An antibody Fv against an FtsK gamma domain

The target is an FtsK gamma domain-containing protein from the Telluria group, possibly a single domain of it: MNSDEAGIPSDAVGQNTFSDALLAQAMSFVRLLEHAEGGLISSPETVLQIRFGFSLARSLALAKRLERLGCWSIYIDKDGLRQAQVLCP

The starting binder is an antibody Fv: VH: QVQLQQSGAEVKKPGESLKISCEASGYSFTSSYIGWVRQMPGKGLEWMGIIYLRNSDTRYSPPFQGQVTITADRSITTAYLEWSSLKASDTAMYYCARSLNILNIAQFEPWGQGTLVTVSS VL: DIQMTQSPDSLAVSLGERATINCESSQTFYNPILETDGLAWYQQKPGQPPKLLISWVRYLASGVPDRFSGSGSGTSFTLTISSLQAEDVAVYYCQQGTIDGTTFGQGTRLEIK

The two are predicted to dock like this:
Amino acid sequence: MNSDEAGIPSDAVGQNTFSDALLAQAMSFVRLLEHAEGGLISSPETVLQIRFGFSLARSLALAKRLERLGCWSIYIDKDGLRQAQVLCP
Amino acid sequence: QVQLQQSGAEVKKPGESLKISCEASGYSFTSSYIGWVRQMPGKGLEWMGIIYLRNSDTRYSPPFQGQVTITADRSITTAYLEWSSLKASDTAMYYCARSLNILNIAQFEPWGQGTLVTVSS
Amino acid sequence: DIQMTQSPDSLAVSLGERATINCESSQTFYNPILETDGLAWYQQKPGQPPKLLISWVRYLASGVPDRFSGSGSGTSFTLTISSLQAEDVAVYYCQQGTIDGTTFGQGTRLEIK
């Protein structure tokens, strides 16, 4: 089904749907972040939002998808901020 | 929900020392940077320096290196800006502001309410 | 040091018209990790602290009306207000940032014509 057929903006459609190509790009980006900032990434949803131009909701969904794929582990620190510990070398 | 509360206005004479504070409240900012920005009367914004609250790592804008000291007490999530010897040219509004951006020093939000420092004989 | 120069220093625009403020840097400050520029815009009204309007060239801060937009690349950046409102009278600042430091532009005063 074409996402434009219903008149829904493209960025609203597919918030929880990510192609294999996009996931590969995201995993490569996480490795780049690890080299630049070390293995702990603060506010992973914001960094993904800026890099990929997604809505905050889609960026959160991508962050969780990368966690399910074993790329990183997301937790809330004692300050209430999301942190991602990189797991994928 | 994040708030920065600065210490009150100061009236000082040249040569006196001064330490002003910026307390972060709401969720803690230990994973954040706190920057200091000067605004002289009728002038623009000047970045003075920044401190990472988690480890007190500091960085100064070159004109301010050696002119002020930025410190923090992470147990109370507070940053400080200190002069050992004030000059009349230090008369200005001083703001603190938070940055969460670990990839650059920018995107300050929120800002403290400002501390007016007046230095006159 | 990266110098940021805004133009014009002041401008007057009629209500409902487009306002455009430019910011030029002395050198590039592209972030290769995020594949964009560390460029922010702020609004400051008299007696108030600055308020973040836009981050990373074009991302609106929370609560900022969509009449505000940002664009640019390289050394040249633009803040646009598509339809000026009375509450938009303020001084506007651009800011560049890298991992090493940050600088503000000198400010642009926006008034109603």

The site includes a helical surface, where the target's nonpolar Phe29, Leu32, Leu33, Val47 and Ile50 are joined by Glu37, Gln49 and Arg51. Strands contribute Ser42, Asp77, Leu81 and Gln83, and a loop carries Asp79. Binder residues are marked VH or VL and numbered sequentially along each chain, not by an antibody scheme. Every structure and outcome here is computed, and none is measured. Each round alters the incumbent, the best design so far, and is compared with it.

The first round puts isoleucine in place of VL Glu35, a CDR-L1 residue that lies against target Arg51 and forms a salt bridge with it. Predicted binding is reduced, and the model no longer places the variant reliably. A short, branched hydrocarbon may be a poor neighbour for the charged end of an arginine.

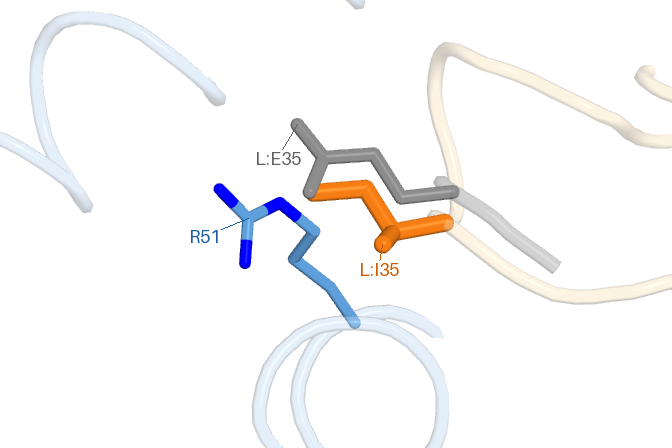
Isoleucine in place of VL Glu35 near target Arg51, with the old side chain gray, the new one orange and the target blue. In every panel, a dashed line is a polar contact in that particular model; a bond that most other predictions lack is treated as absent in the text.

Next comes leucine in place of VH Ile102, which rests against target Glu37 from CDR-H3. Predicted binding is essentially unchanged. The leucine meets target Val47 instead, and the backbone of VH Leu103 gains a hydrogen bond to Glu37. The two isomers appear to serve about equally, and the incumbent stays.

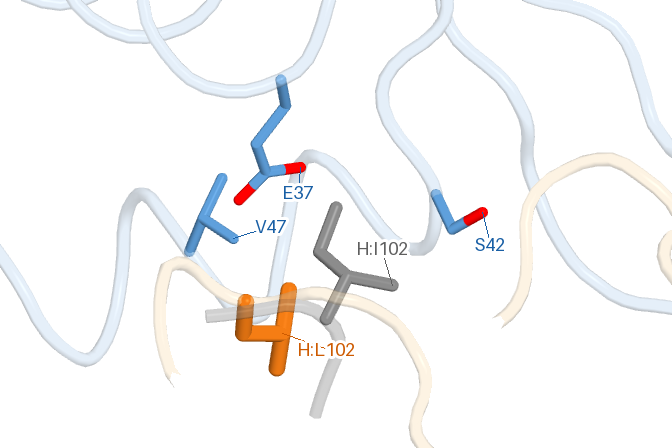
Leucine in place of VH Ile102, with target Glu37, Ser42 and Val47.

The third round combines threonine in place of VH Ser31, which grazes target Ser42, Asp77 and Gln83, with valine in place of VL Ile33, which contacts target Phe29 and Leu32. The pair comes out level in the prediction and is not kept. Threonine makes the same glancing contacts, while valine lies against target Leu32 and Leu33. Both preserve the original chemistry, which probably explains the tolerance.

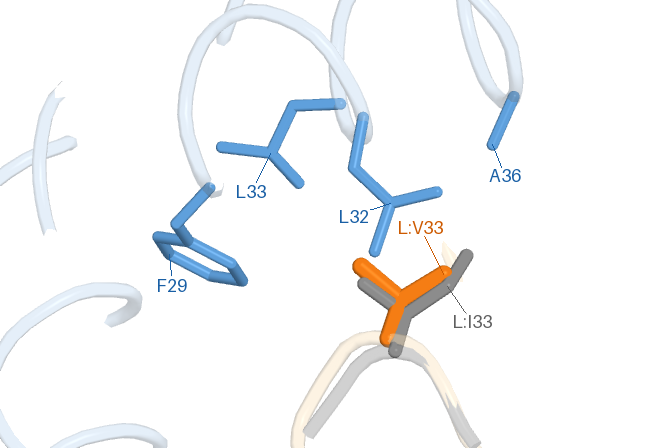
Valine in place of VL Ile33, with target Phe29, Leu32, Leu33 and Ala36.

Phenylalanine in place of VL Ile33 brings an aromatic ring to the position facing target Phe29 and Leu32. The modelled interaction gets weaker, and no dependable arrangement of the complex emerges. Since valine was tolerated, the likely difficulty is a ring too large or rigid for this part of the helical surface.

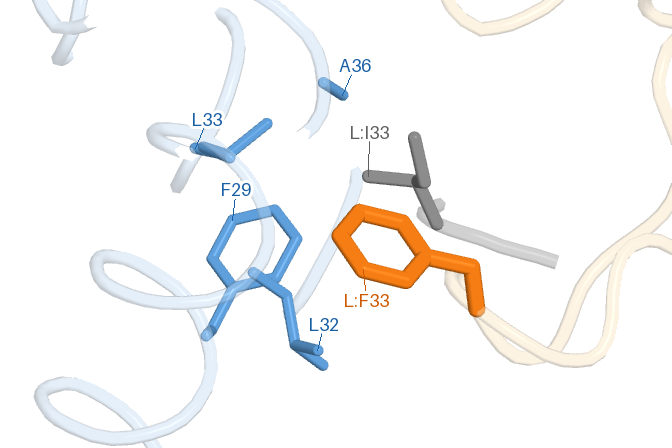
Phenylalanine in place of VL Ile33, with target Phe29, Leu32, Leu33 and Ala36.

The fifth round puts arginine in place of VH Asn104, a CDR-H3 residue with no consistent target contact. This variant comes out ahead in the prediction and becomes the incumbent. The arginine finds no lasting partner either, but the Fv shifts on the target and VH Ile102 leaves target Glu37. The contacts do not explain the gain, which may arise indirectly through the loop's conformation.

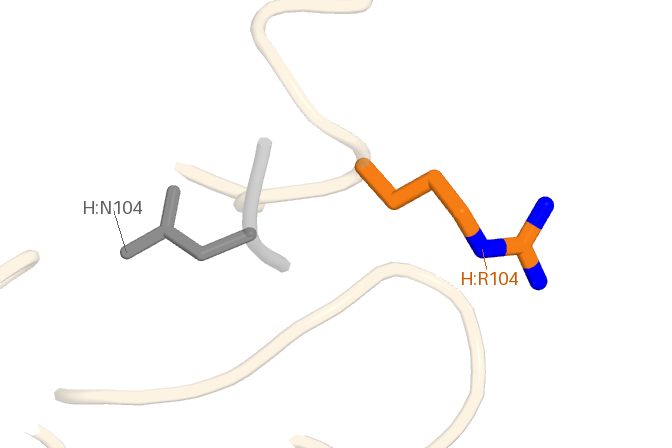
Arginine in place of VH Asn104, with no target residue near enough to draw.

Two substitutions follow together: phenylalanine in place of VH Ser32, which has no regular partner on the target, and glutamate in place of VH Asn101, which brushes target Ser42. Predicted binding is weaker. The phenylalanine makes no stable contact, and the glutamate sits near the like charge of target Glu37. VH Ser28 and VH Thr30 lose hydrogen bonds to target Asp79, although VH Phe29 now touches it. Repulsion and a disturbed CDR-H1 are both plausible causes, and the round cannot separate them.

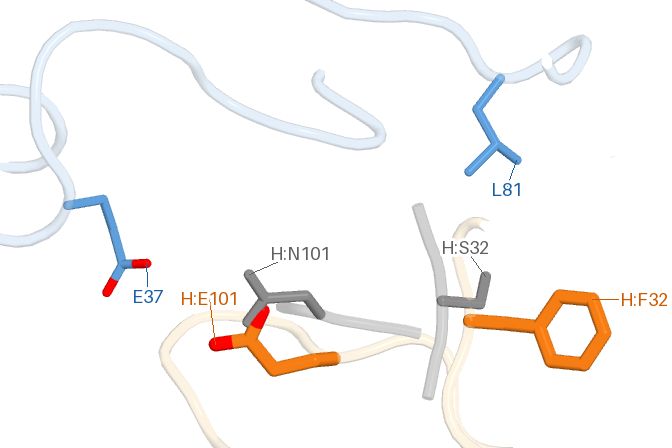
Glutamate in place of VH Asn101 and phenylalanine in place of VH Ser32, with target Glu37 and Leu81.

Valine in place of VH Ser28 alters a CDR-H1 residue that hydrogen-bonds to target Asp79. The variant comes out behind in the prediction. Valine only skims the aspartate and has no hydroxyl to offer its carboxylate, so the missing hydrogen bond is the probable cost.

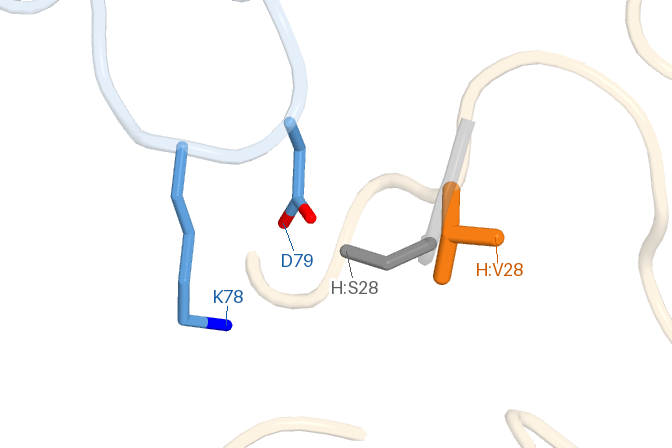
Valine in place of VH Ser28, with target Lys78 and Asp79.

The eighth round puts arginine in place of VH Asn101, still in light contact with target Ser42. Predicted binding is improved, and this design takes over as incumbent. The arginine forms a salt bridge with target Glu37 and a hydrogen bond to Ser42. Its reach and its positive, hydrogen-donating tip seem to suit this polar spot better than the short amide does.

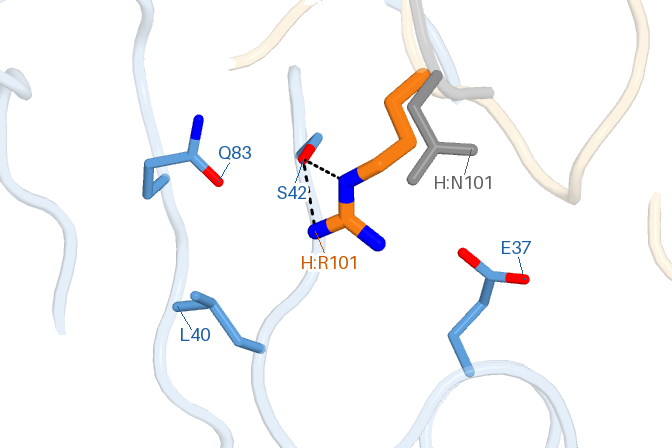
Arginine in place of VH Asn101, with target Glu37, Leu40, Ser42 and Gln83.

Asparagine in place of VH Leu103 changes the CDR-H3 side chain lying across target Leu33 and Glu37. The modelled interaction gets much weaker. That packing disappears, leaving a backbone hydrogen bond to Glu37. VH Arg101 trades its bond to target Ser42 for one to the Glu37 backbone, and VH Ile102 loses contact with target Thr46. The leucine probably provides a nonpolar anchor that also positions its neighbours.

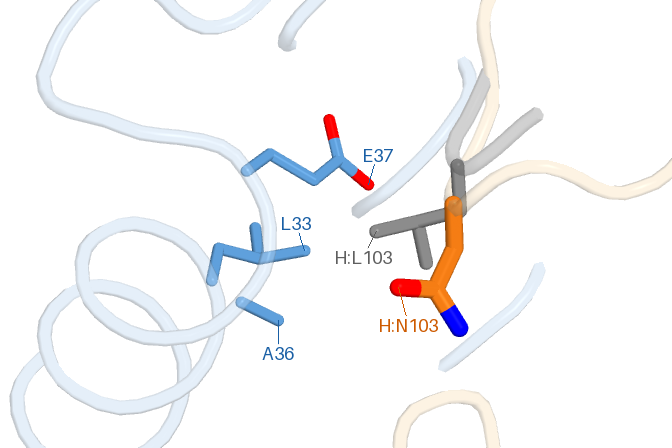
Asparagine in place of VH Leu103, with target Leu33, Ala36 and Glu37.

Arginine in place of VL Glu35 reverses the charge of the residue salt-bridged to target Arg51. Predicted binding is about the same, so glutamate remains. The new arginine lies along Arg51 despite their like charges, while VH Ile102 parts from target Thr46. The salt bridge thus appears dispensable. Given the earlier isoleucine result, a long, flexible side chain with a polar end may matter more than the sign of its charge.

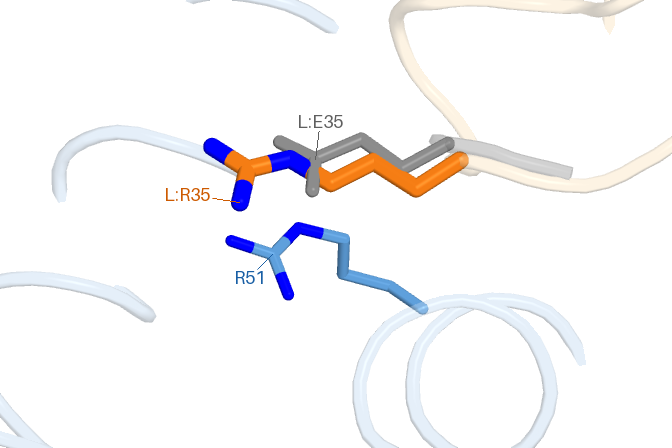
Arginine in place of VL Glu35, with target Arg51.

The eleventh round tries phenylalanine in place of VH Leu103, again at the contact with target Leu33 and Glu37. Predicted binding is reduced. The ring touches the same residues, so the contacts alone do not account for the loss. Phenylalanine costs less than asparagine, which suggests that the position needs nonpolar character and also prefers leucine's shape.

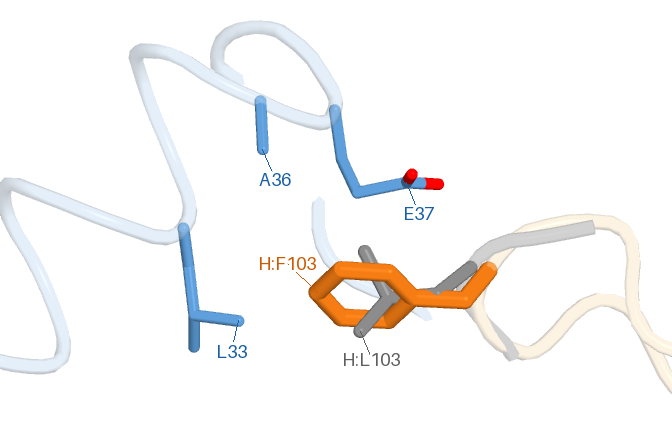
Phenylalanine in place of VH Leu103, with target Leu33, Ala36 and Glu37.

Glutamate in place of VL Trp56 replaces a CDR-L2 ring that rests on target Ile50. The variant comes out far behind in the prediction, and its position on the target becomes uncertain. A small charged group presumably cannot cover the isoleucine as the broad indole does, and burying it there would cost it its hydration.

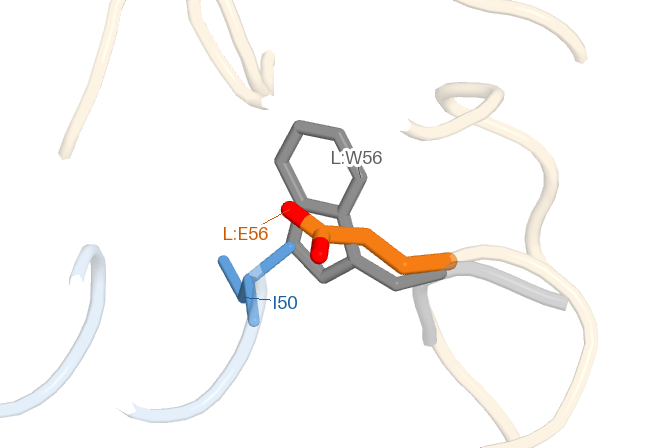
Glutamate in place of VL Trp56, with target Ile50, shown with the variant laid onto the earlier design's pose.

The thirteenth round pairs arginine in place of VH Tyr27, which contacts target Asp79, with leucine in place of VL Tyr59, which touches target Ile50 and now hydrogen-bonds to the backbone of target Gln49. Predicted binding is stronger, and both enter the incumbent. The arginine lies against Asp79 without forming a salt bridge. The leucine gives up the hydrogen bond and nestles against both Gln49 and Ile50. Better packing may contribute, but this round alone cannot divide the credit.

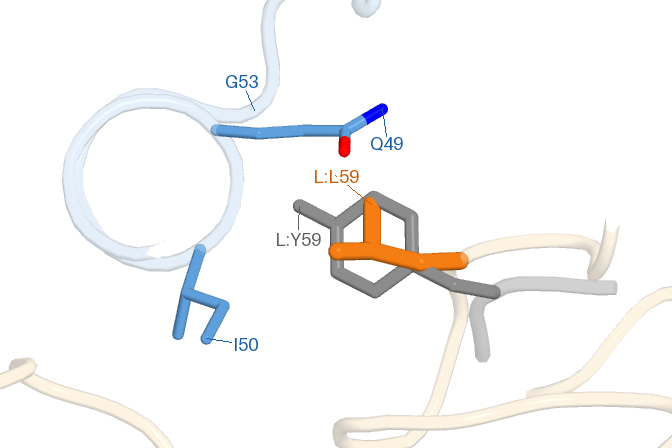
Leucine in place of VL Tyr59, with target Gln49, Ile50 and Gly53.

Asparagine in place of VL Leu34 changes a CDR-L1 residue spanning target Phe29 and Ile50. Predicted binding is sharply reduced. The asparagine still reaches Ile50 but loses Phe29. An amide of similar size is apparently no substitute for hydrocarbon between these nonpolar side chains.

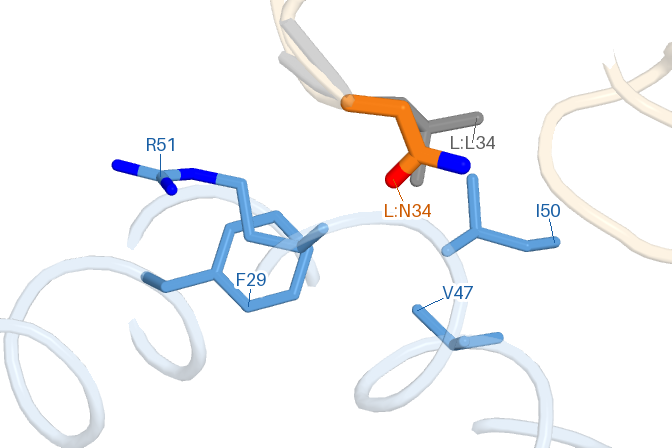
Asparagine in place of VL Leu34, with target Phe29, Val47, Ile50 and Arg51.

Tyrosine in place of VH Arg27 restores the original residue at the contact with target Asp79. The modelled interaction is little changed, and arginine stays. Tyrosine also lies against Asp79, and the backbone of VH Phe29 gains a hydrogen bond to it. Because this reversal costs nothing evident, VL Leu59 is the likely source of the gain in the thirteenth round.

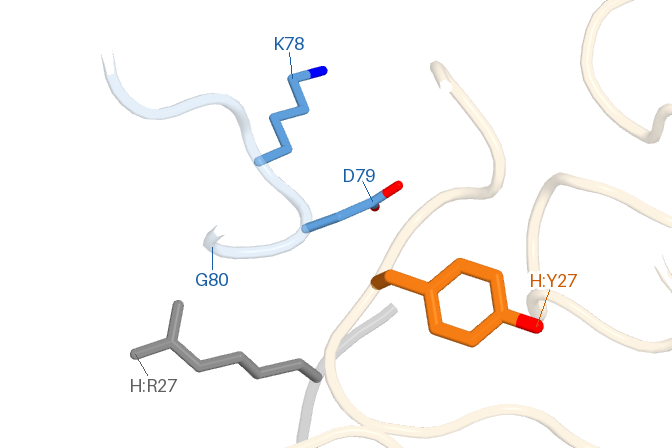
Tyrosine in place of VH Arg27, with target Lys78, Asp79 and Gly80.

The sixteenth round puts aspartate in place of VH Glu109, a CDR-H3 residue without a persistent target contact. Predicted binding is unchanged, and the incumbent stands. Aspartate does not engage the target either, so shortening this acid probably leaves the interface undisturbed.

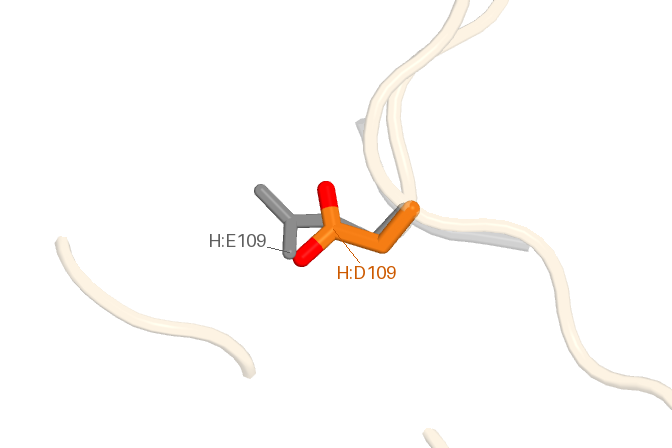
Aspartate in place of VH Glu109, with no target residue within drawing range.

Tyrosine in place of VH Arg101 alters the partner of target Glu37 and Ser42. The variant comes out about even in the prediction and is not adopted. Tyrosine holds no consistent contact, and the backbone bond from VH Leu103 to Glu37 also goes. The contacts do not explain this tolerance. Arginine's earlier advantage may owe something to bulk or loop shape, since its salt bridge is not required in this design.

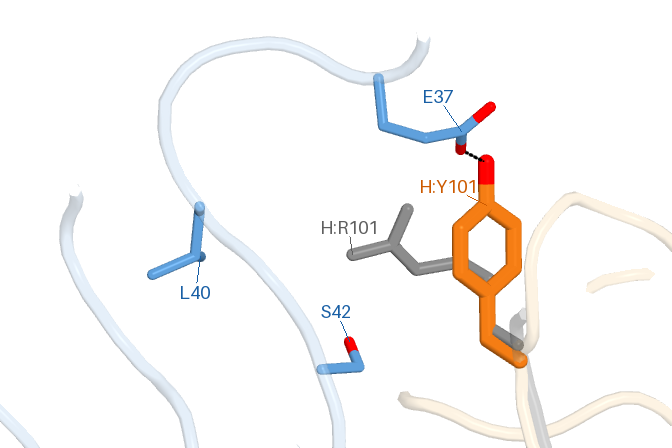
Tyrosine in place of VH Arg101, with target Glu37, Leu40 and Ser42.

Isoleucine in place of VL Thr102 changes a CDR-L3 residue that has no sustained contact with the target. Predicted binding stays much as it was, and threonine is retained. The isoleucine likewise finds no partner, which probably explains why the change in polarity matters so little.

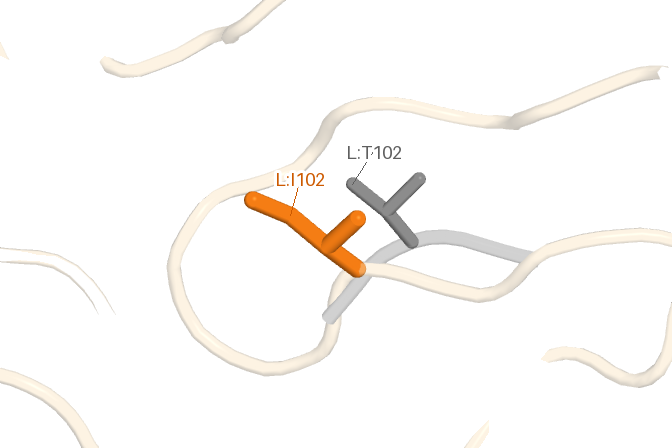
Isoleucine in place of VL Thr102, with no target residue close enough to appear.

The best design is the incumbent from the thirteenth round, carrying VH Arg27, VH Arg101, VH Arg104 and VL Leu59: VH: QVQLQQSGAEVKKPGESLKISCEASGRSFTSSYIGWVRQMPGKGLEWMGIIYLRNSDTRYSPPFQGQVTITADRSITTAYLEWSSLKASDTAMYYCARSLRILRIAQFEPWGQGTLVTVSS VL: DIQMTQSPDSLAVSLGERATINCESSQTFYNPILETDGLAWYQQKPGQPPKLLISWVRLLASGVPDRFSGSGSGTSFTLTISSLQAEDVAVYYCQQGTIDGTTFGQGTRLEIK

Its predicted binding is far stronger than that of the starting Fv, although confidence in the modelled interface is only moderate.

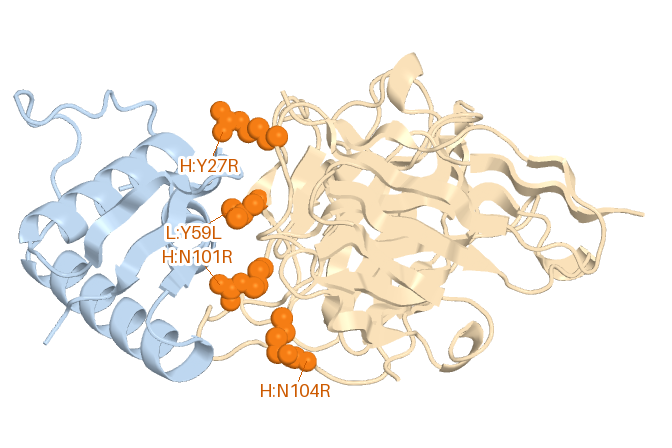
The final complex, with the target pale blue, the binder pale orange and the side chains that differ from the start as orange spheres.

Against this target, the predictions favor well-fitted nonpolar side chains on the helices. VL Leu34 spans target Phe29 and Ile50, VL Trp56 covers Ile50, and VH Leu103 lies across target Leu33 and Glu37. Polar replacements at these positions cause the largest predicted losses. Leucine is also favored at VL 59, beside target Gln49 and Ile50. Moderate aliphatic residues suit VL 33 and VH 102, whereas phenylalanine is disfavored at VL 33 and VH 103.

Among the polar contacts, the predictions favor a hydrogen-bond donor at VH 28 for target Asp79, which VH Thr30 and VH Ser31 also engage. VL 35 accepts a long side chain of either charge beside target Arg51, but not isoleucine. VH 101 does well with arginine or tyrosine, while an acid there, near target Glu37, is suspect, though tested only in a pair. Arginine is favored at VH 104 without a direct contact. The salt bridges can be given up at little predicted cost, but the nonpolar cover over target Phe29, Leu33 and Ile50 is best preserved.